Changing a minibinder against an acyl carrier protein

The target is an acyl carrier protein from Actinomycetes.

Target sequence: MDGNTIERRTDRLETLRGMIAAVLEIEPEELTDEGQFGEEYDADSLSAIEILSRIDKEFGVEIPTAEVERMDNLVHVYDIVAEYAHWDAR

Starting binder sequence: SELIARIRRAVRKVKREVGDEDEEISEIVEEILELADEEDPDLEEIIELIYELMVKLFRRGYDGSPRMQRILRSLASIIEEYRAMRRQ

Predicted complex (target, then binder):
Amino acid sequence: MDGNTIERRTDRLETLRGMIAAVLEIEPEELTDEGQFGEEYDADSLSAIEILSRIDKEFGVEIPTAEVERMDNLVHVYDIVAEYAHWDAR
Amino acid sequence: SELIARIRRAVRKVKREVGDEDEEISEIVEEILELADEEDPDLEEIIELIYELMVKLFRRGYDGSPRMQRILRSLASIIEEYRAMRRQ
């Protein structure tokens, strides 16, 4: 992975971290890459749906609501968004 | 059932708040109410539609009003009750 690819992944991941942390009403530094939203941060169905809606607006994507159950930590959210936004189109 | 009654009440509140100005929201509302009126309602299908309804309410900016926020909390509570029922 070259330096530009690492910077884009880092920028995108930190954008998602800030967005999700805002929904969960925690600081971004509290949200770990693999921390389970429901178990560690008291996320509920409203949190999950708000996160999905903000991602759709921010990245101009249409993530199916069926993906909500898989959006249970930051890395999983990143992978799903990258898929629908075609961030790693190779 | 008690959950079906809660669903009807919350969804009717969405209908009153949005009116018929948004065709997509209206269609989801009517579909939920139709399914809820069936003799043996398919709760899983209804819950999936509630998820879609809430996403559209957020995307269309309806989440900004205090009344809609209370309705959204009620819908979320319905989803959580359904999930709890499934764990048993």
């Amino acid at each position: 992975m070259d330096g530009n690819t690492i910077e884009r992944r880092t920028d995108r991941l930190e954008t998602l971290r800030g967005m999700i942390a805002a929904v969960l009403e925690i600081e971004p530094e509290e949200l770990t890459d693999e921390g389970q939203f429901g178990e560690e941060y008291d996320a509920d169905s409203l949190s999950a749906i708000e996160i999905l809606s903000r991602i759709d607006k921010e990245f101009g994507v249409e993530i199916p609501t069926a993906e909500v159950e898989r959006m249970d930590n930051l890395v999983h959210v990143y992978d799903i968004v990258a898929e629908y936004a075609h961030w790693d189109a190779r | 059932s008690e959950l079906i009654a809660r669903i009807r009440r919350a969804v009717r509140k969405v209908k009153r708040e949005v009116g018929d100005e948004d065709e997509e929201i209206s269609e989801i509302v009517e579909e939920i109410l139709e399914l809820a009126d069936e003799e043996d309602p398919d709760l899983e299908e209804i819950i999936e539609l509630i998820y879609e309804l809430m996403v559209k309410l957020f995307r269309r900016g309806y989440d900004g009003s205090p009344r809609m926020q209370r309705i959204l909390r009620s819908l979320a509570s319905i989803i959580e009750e359904y999930r709890a029922m499934r764990r048993q």

All structures and binding effects described here come from computation, and none has been measured.

The first variant, Ala76Ile, is predicted to impair binding. Ala76, in the binder's fourth helix, rests against the target's Leu46, and with isoleucine there the complex cannot be modelled reliably. The helix probably lies too close to the target to admit a branched side chain, even a hydrophobic one. The starting design remains the parent, the design on which the next change is made.

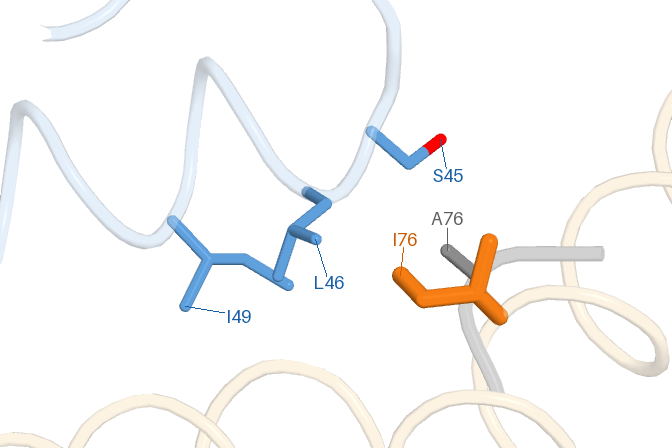
Ala76Ile near the target's Ser45, Leu46 and Ile49, with the old side chain in gray, the new one in orange and target residues in blue. The close-ups each come from a single predicted structure, whose polar contacts are dashed; the description keeps to bonds found in a majority of the models.

With Ala5Arg, computed binding stays about the same. Position 5 lies in the first helix, and neither side chain makes lasting contact with the target, so the added charge has no obvious partner. The parent keeps its alanine.

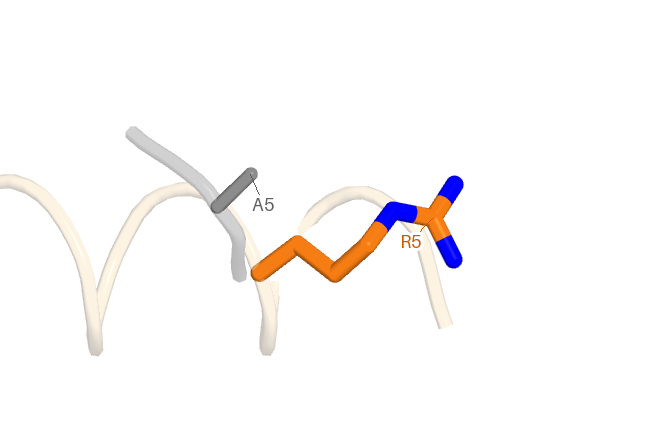
Ala5Arg, with no target residue near enough to be drawn.

Val55Leu is expected to enhance affinity. Valine, in the third helix, touches the target's Ile49 and Thr65. The longer leucine keeps these contacts and also reaches Leu52 and Ser53, probably burying more nonpolar surface. Elsewhere, the binder's Arg73 gains a salt bridge to the target's Asp44. This variant becomes the parent.

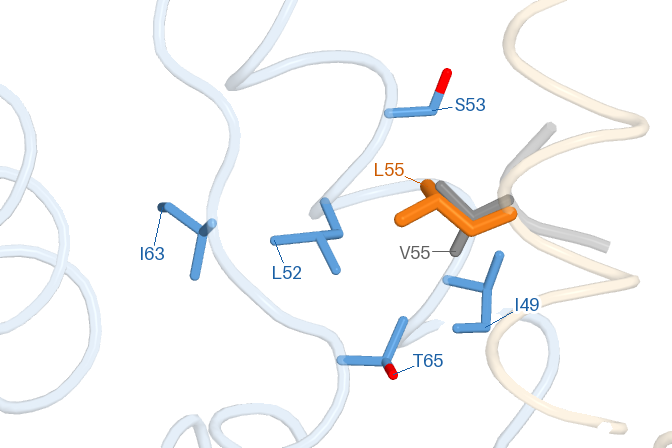
Val55Leu with the target's Ile49, Leu52, Ser53, Ile63 and Thr65.

Tyr51Trp/Phe58Leu/Glu80Leu is predicted to bind far worse and is dropped. In the parent's third helix, Tyr51 covers the target's Ile49, Thr65 and Val68, while Phe58 lies against Leu46, Ile49 and Glu50. Glu80, in the fourth helix, hydrogen bonds to the target's Ser45, including its backbone. The variant yields no dependable complex. Leucine cannot make those hydrogen bonds and tryptophan may be too bulky, but the effects cannot be separated.

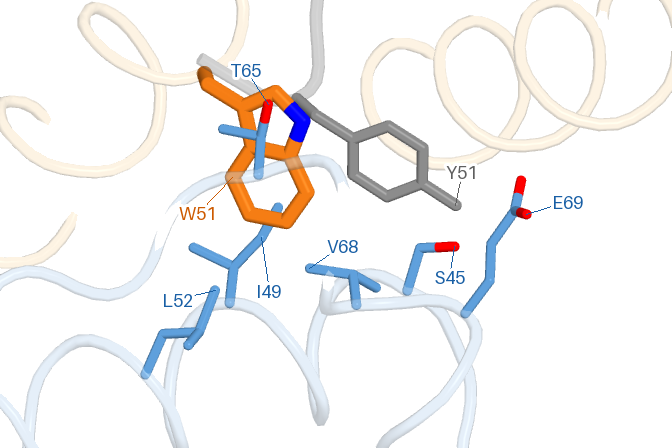
Tyr51Trp with the target's Ser45, Ile49, Leu52, Thr65, Val68 and Glu69.

Glu80Pro is expected to be a weaker binder, and its placement on the target is uncertain. Proline removes the carboxylate that bonds to the target's Ser45. It also lacks the backbone NH that a helix relies on, so lost bonds and a distorted helix are both plausible causes. Glu80 stays.

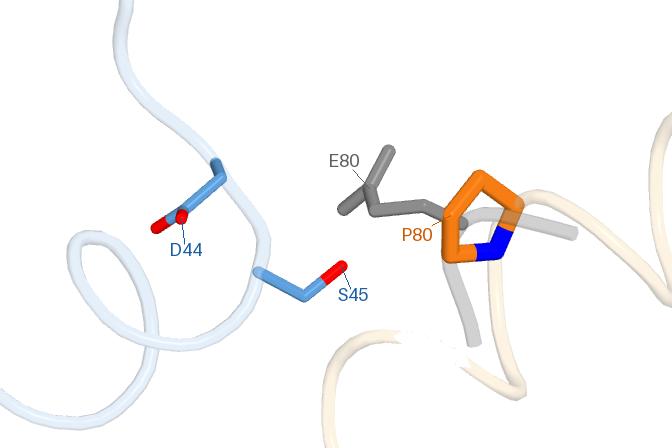
Glu80Pro beside the target's Asp44 and Ser45.

For Ala76Glu, computed binding goes down sharply, with no trustworthy bound arrangement. A larger, charged group replaces the methyl that sat against the target's Leu46, close to its acidic Asp44. Together with the isoleucine result, this suggests a tight spot that suits a small, nonpolar residue. Ala76 is retained.

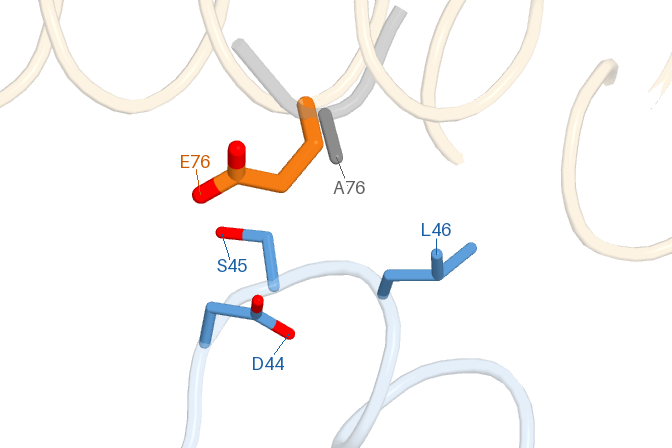
Ala76Glu near the target's Asp44, Ser45 and Leu46.

Glu48Asn/Leu72Val/Arg73Tyr is predicted to impair binding and is set aside. Position 48, in the third helix, only grazes the target's Thr65 before and after. In the fourth helix, Val72 scarcely reaches the target's Leu46, which leucine touched, and Tyr73 keeps arginine's contact with Leu46 but loses the salt bridge to Asp44. The binder's Tyr51 gains contact with Ser45, while its Met54 and Ala76 lose Leu46. Poorer coverage of that leucine is a likely cost, though no single change can be blamed.

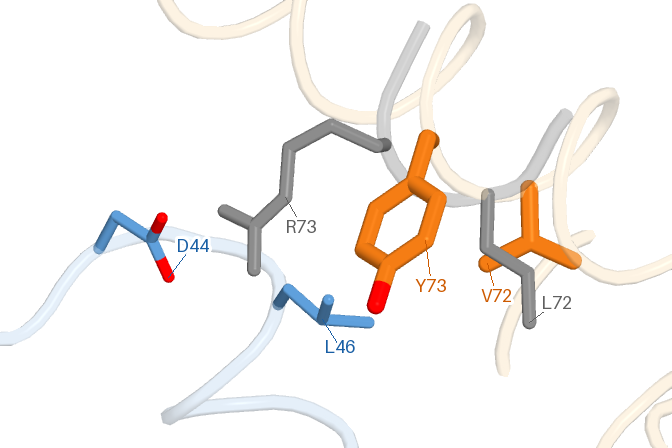
Arg73Tyr and Leu72Val with the target's Asp44 and Leu46.

Tyr51Leu/Phe58Tyr/Arg83Tyr leaves predicted affinity essentially unchanged. Leu51 still touches the target's Ile49 and Thr65 but misses Val68, and Tyr58 makes the same contacts as phenylalanine. In the fourth helix, Arg83 only brushed the target's Ser45, whereas Tyr83 leans on Glu69. The binder's Arg73 loses its salt bridge. Gains and losses may cancel, and the parent stands.

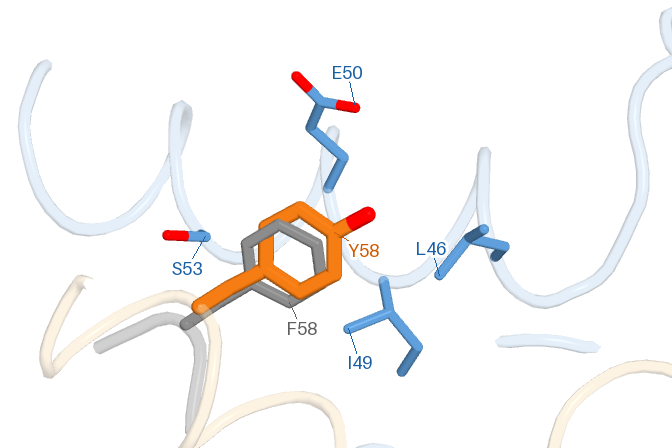
Phe58Tyr with the target's Leu46, Ile49, Glu50 and Ser53.

Tyr51Glu is expected to reduce affinity and is not kept. Glutamate touches the target's Ile49 and Thr65 but not Val68. The binder's Arg83 gains a hydrogen bond to Ser45, and its Arg73 again loses the salt bridge. Leu51 also missed Val68 without an overall penalty, albeit alongside other changes, so the trouble may be a charge placed on a largely nonpolar patch.

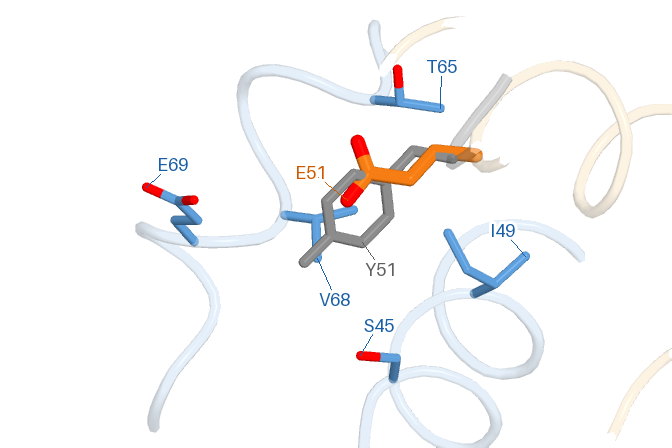
Tyr51Glu with the target's Ser45, Ile49, Thr65, Val68 and Glu69.

Met54Pro is predicted to bind much worse, and no reliable complex emerges. Methionine lies across the target's Leu46 and Ile49. Proline lacks that long hydrophobic side chain and probably kinks the third helix, which carries much of the interface. Met54 remains.

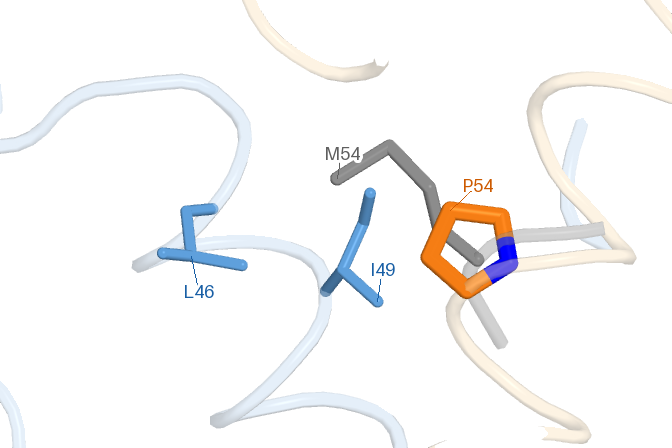
Met54Pro next to the target's Leu46 and Ile49.

With Tyr51Thr, computed binding goes down. Like glutamate, threonine keeps the target's Ile49 and Thr65 and loses Val68, while the binder's Arg83 gains a hydrogen bond to Ser45. Threonine is uncharged, so charge cannot be the whole story here. The position seems to prefer a sizeable hydrophobic surface, and the parent keeps tyrosine.

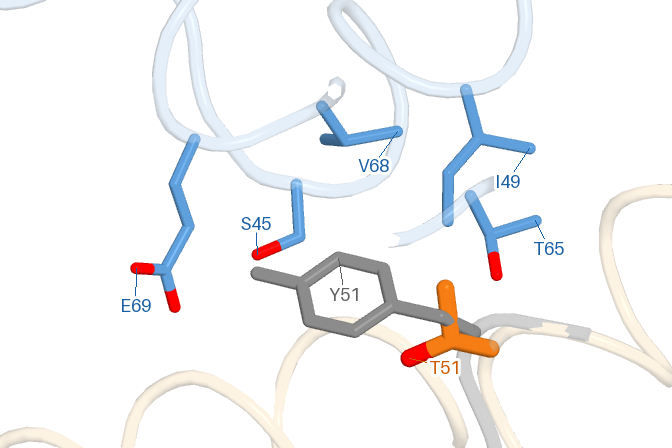
Tyr51Thr with the target's Ser45, Ile49, Thr65, Val68 and Glu69.

Glu80Asp is predicted to improve binding. Aspartate preserves the hydrogen bonds to the target's Ser45 and its backbone, and also fits closely against that residue. The shorter side chain may hold the carboxylate in place with less loss of flexibility. The gain comes even though Asp80 sits near the like charge of the target's Asp44, and the binder's Arg73 loses both its salt bridge and its firm contact with Leu46. That bridge therefore looks dispensable. This variant is the new parent.

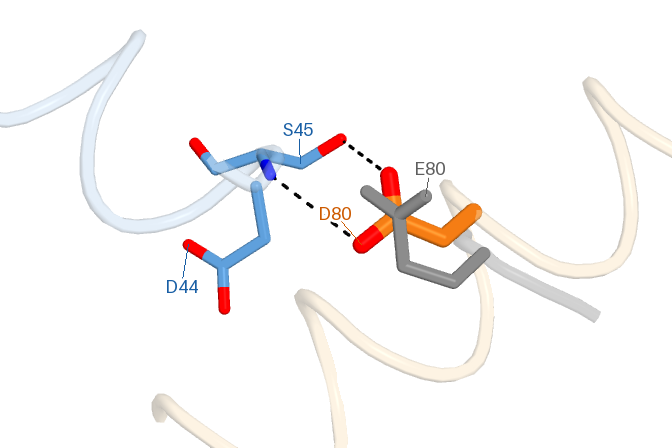
Glu80Asp beside the target's Asp44 and Ser45.

Arg73Val is expected to be a weaker binder and is discarded. Both side chains merely skim the target's Leu46, so the contacts do not explain the result. Valine's lower preference for helices, or the loss of a positive charge near an acidic target, might contribute.

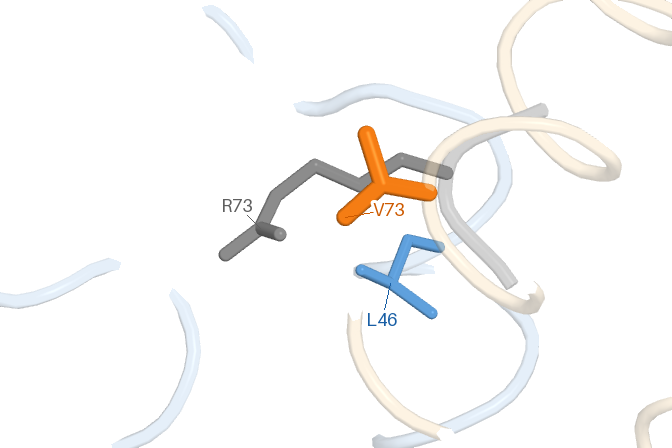
Arg73Val near the target's Leu46.

For Leu55Tyr/Phe58Leu/Tyr62Leu, computed binding goes up. Tyr55 gives up the target's Ile49, keeps Leu52, Ser53 and Thr65, and reaches Asp56 with a hydrogen bond. Leu58 keeps Ile49, Glu50 and Ser53 but no longer touches Leu46. Position 62, in a loop, has no lasting target contact either way.

Other binder residues adjust. Tyr51 trades its Thr65 contact for a hydrogen bond to Glu69, Arg59 meets Ser53, and Leu72 meets Leu46, while Asp80 sits less snugly on Ser45. The new hydrogen bonds to target acids plausibly help, but credit belongs to the changes as a set, and all three pass into the parent. Phe58Leu is thus acceptable here, although it was part of an earlier variant predicted to bind far worse.

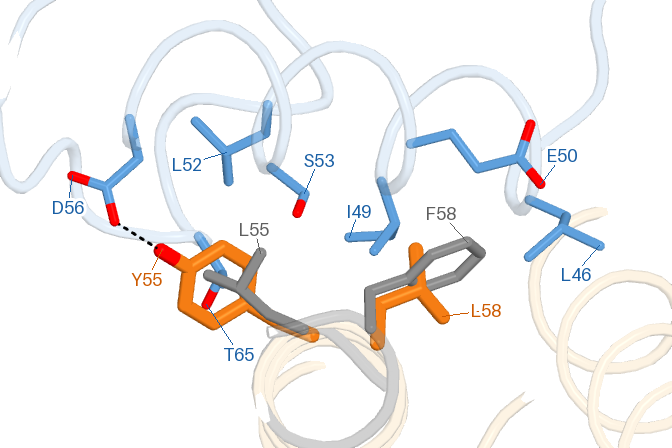
Leu55Tyr and Phe58Leu with the target's Leu46, Ile49, Glu50, Leu52, Ser53, Asp56 and Thr65.

Met54Val/Tyr55Val/Ala76Leu is expected to reduce affinity greatly, and the binder can no longer be placed with any certainty. The valines shorten the side chains that reached the target's Leu46 and Ile49 from position 54, and Leu52, Ser53, Asp56 and Thr65 from position 55. Leucine adds bulk where Ala76 nestled against Ser45 and Leu46. Any of these could be costly, and none is carried forward.

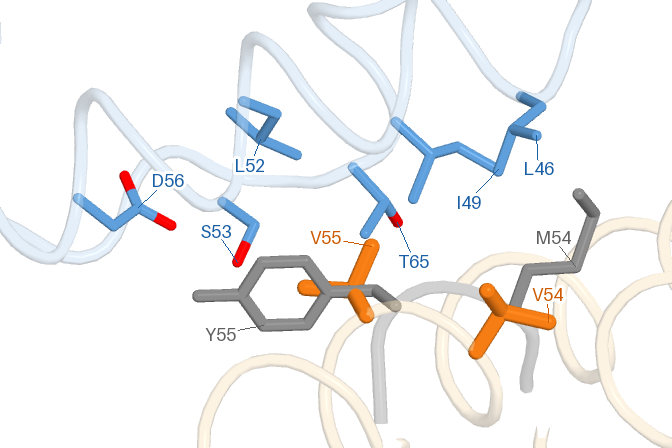
Tyr55Val and Met54Val with the target's Leu46, Ile49, Leu52, Ser53, Asp56 and Thr65.

Tyr51Phe/Ile79Asp/Arg86Lys is predicted to bind far worse and is also dropped. Phe51 spreads onto the target's Ser45, Ala48 and Thr65 but has no hydroxyl to bond to Glu69. In the fourth helix, Asp79 adds a hydrogen bond to Ser45, which isoleucine simply touched, and Lys86 loses arginine's salt bridge to Glu69. The binder's Met54 gains Ser45, but Leu72 loses Leu46, Ala76 loses Ser45 and Arg83 loses Glu69. Releasing Glu69 and putting another acid beside Asp80 are both possible causes.

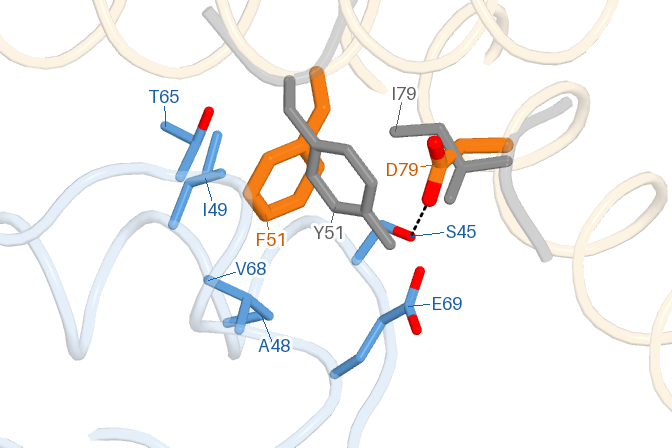
Tyr51Phe and Ile79Asp with the target's Ser45, Ala48, Ile49, Thr65, Val68 and Glu69.

Arg83Phe is expected to be a much weaker binder, so the parent stands. Phenylalanine touches the target's Glu69, as arginine did, yet the binder's Tyr51 and Arg86 lose their hydrogen bond and salt bridge to it. A nonpolar ring apparently disturbs this polar cluster. The earlier variant containing Tyr83 was neutral, but it carried other changes and its parent lacked the bond from Tyr51.

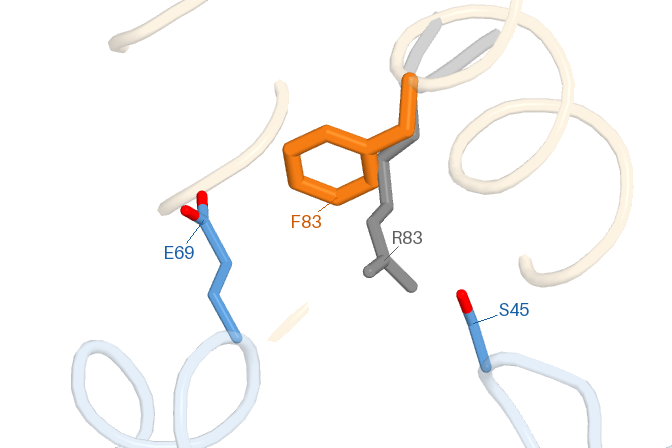
Arg83Phe with the target's Ser45 and Glu69.

The best design overall carries Val55Tyr/Phe58Leu/Tyr62Leu/Glu80Asp. It is predicted to bind far better than the starting design, and its interface is modelled with confidence.

Final binder sequence: SELIARIRRAVRKVKREVGDEDEEISEIVEEILELADEEDPDLEEIIELIYELMYKLLRRGLDGSPRMQRILRSLASIIDEYRAMRRQ

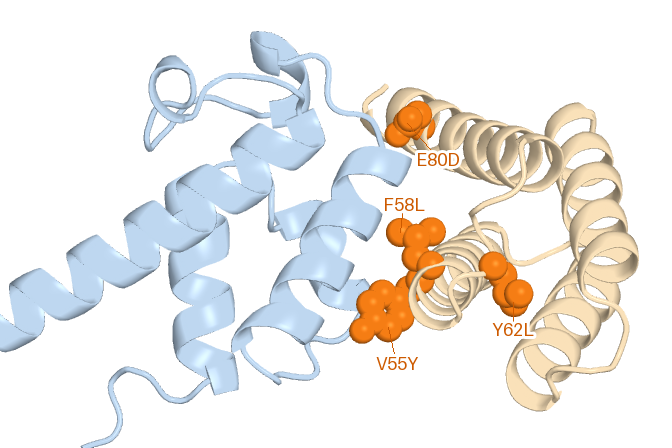
The whole final complex, with the target in pale blue, the binder in pale orange and side chains that differ from the start as orange spheres.

The predictions favor a binder whose third and fourth helices cover the target's Leu46, Ile49, Leu52 and Val68 with hydrophobic side chains. Met54, Leu58 and Leu72 supply much of that cover, while Ala76 appears to need to stay small. Positions 51 and 55 suit large residues, with tyrosines covering nonpolar surface and also bonding to the target's Glu69 and Asp56.

Around this core, the predictions favor a short acid at binder position 80 to hydrogen bond with the target's Ser45, with Ile79 alongside. Arginines suit the acidic edges, with Arg59 at Asp56 and both Arg83 and Arg86 at Glu69. They disfavor proline in the contacting helices, bulk or charge at position 76, small or acidic residues at 51, valine at 73, and changes that break the polar contacts around the target's Glu69.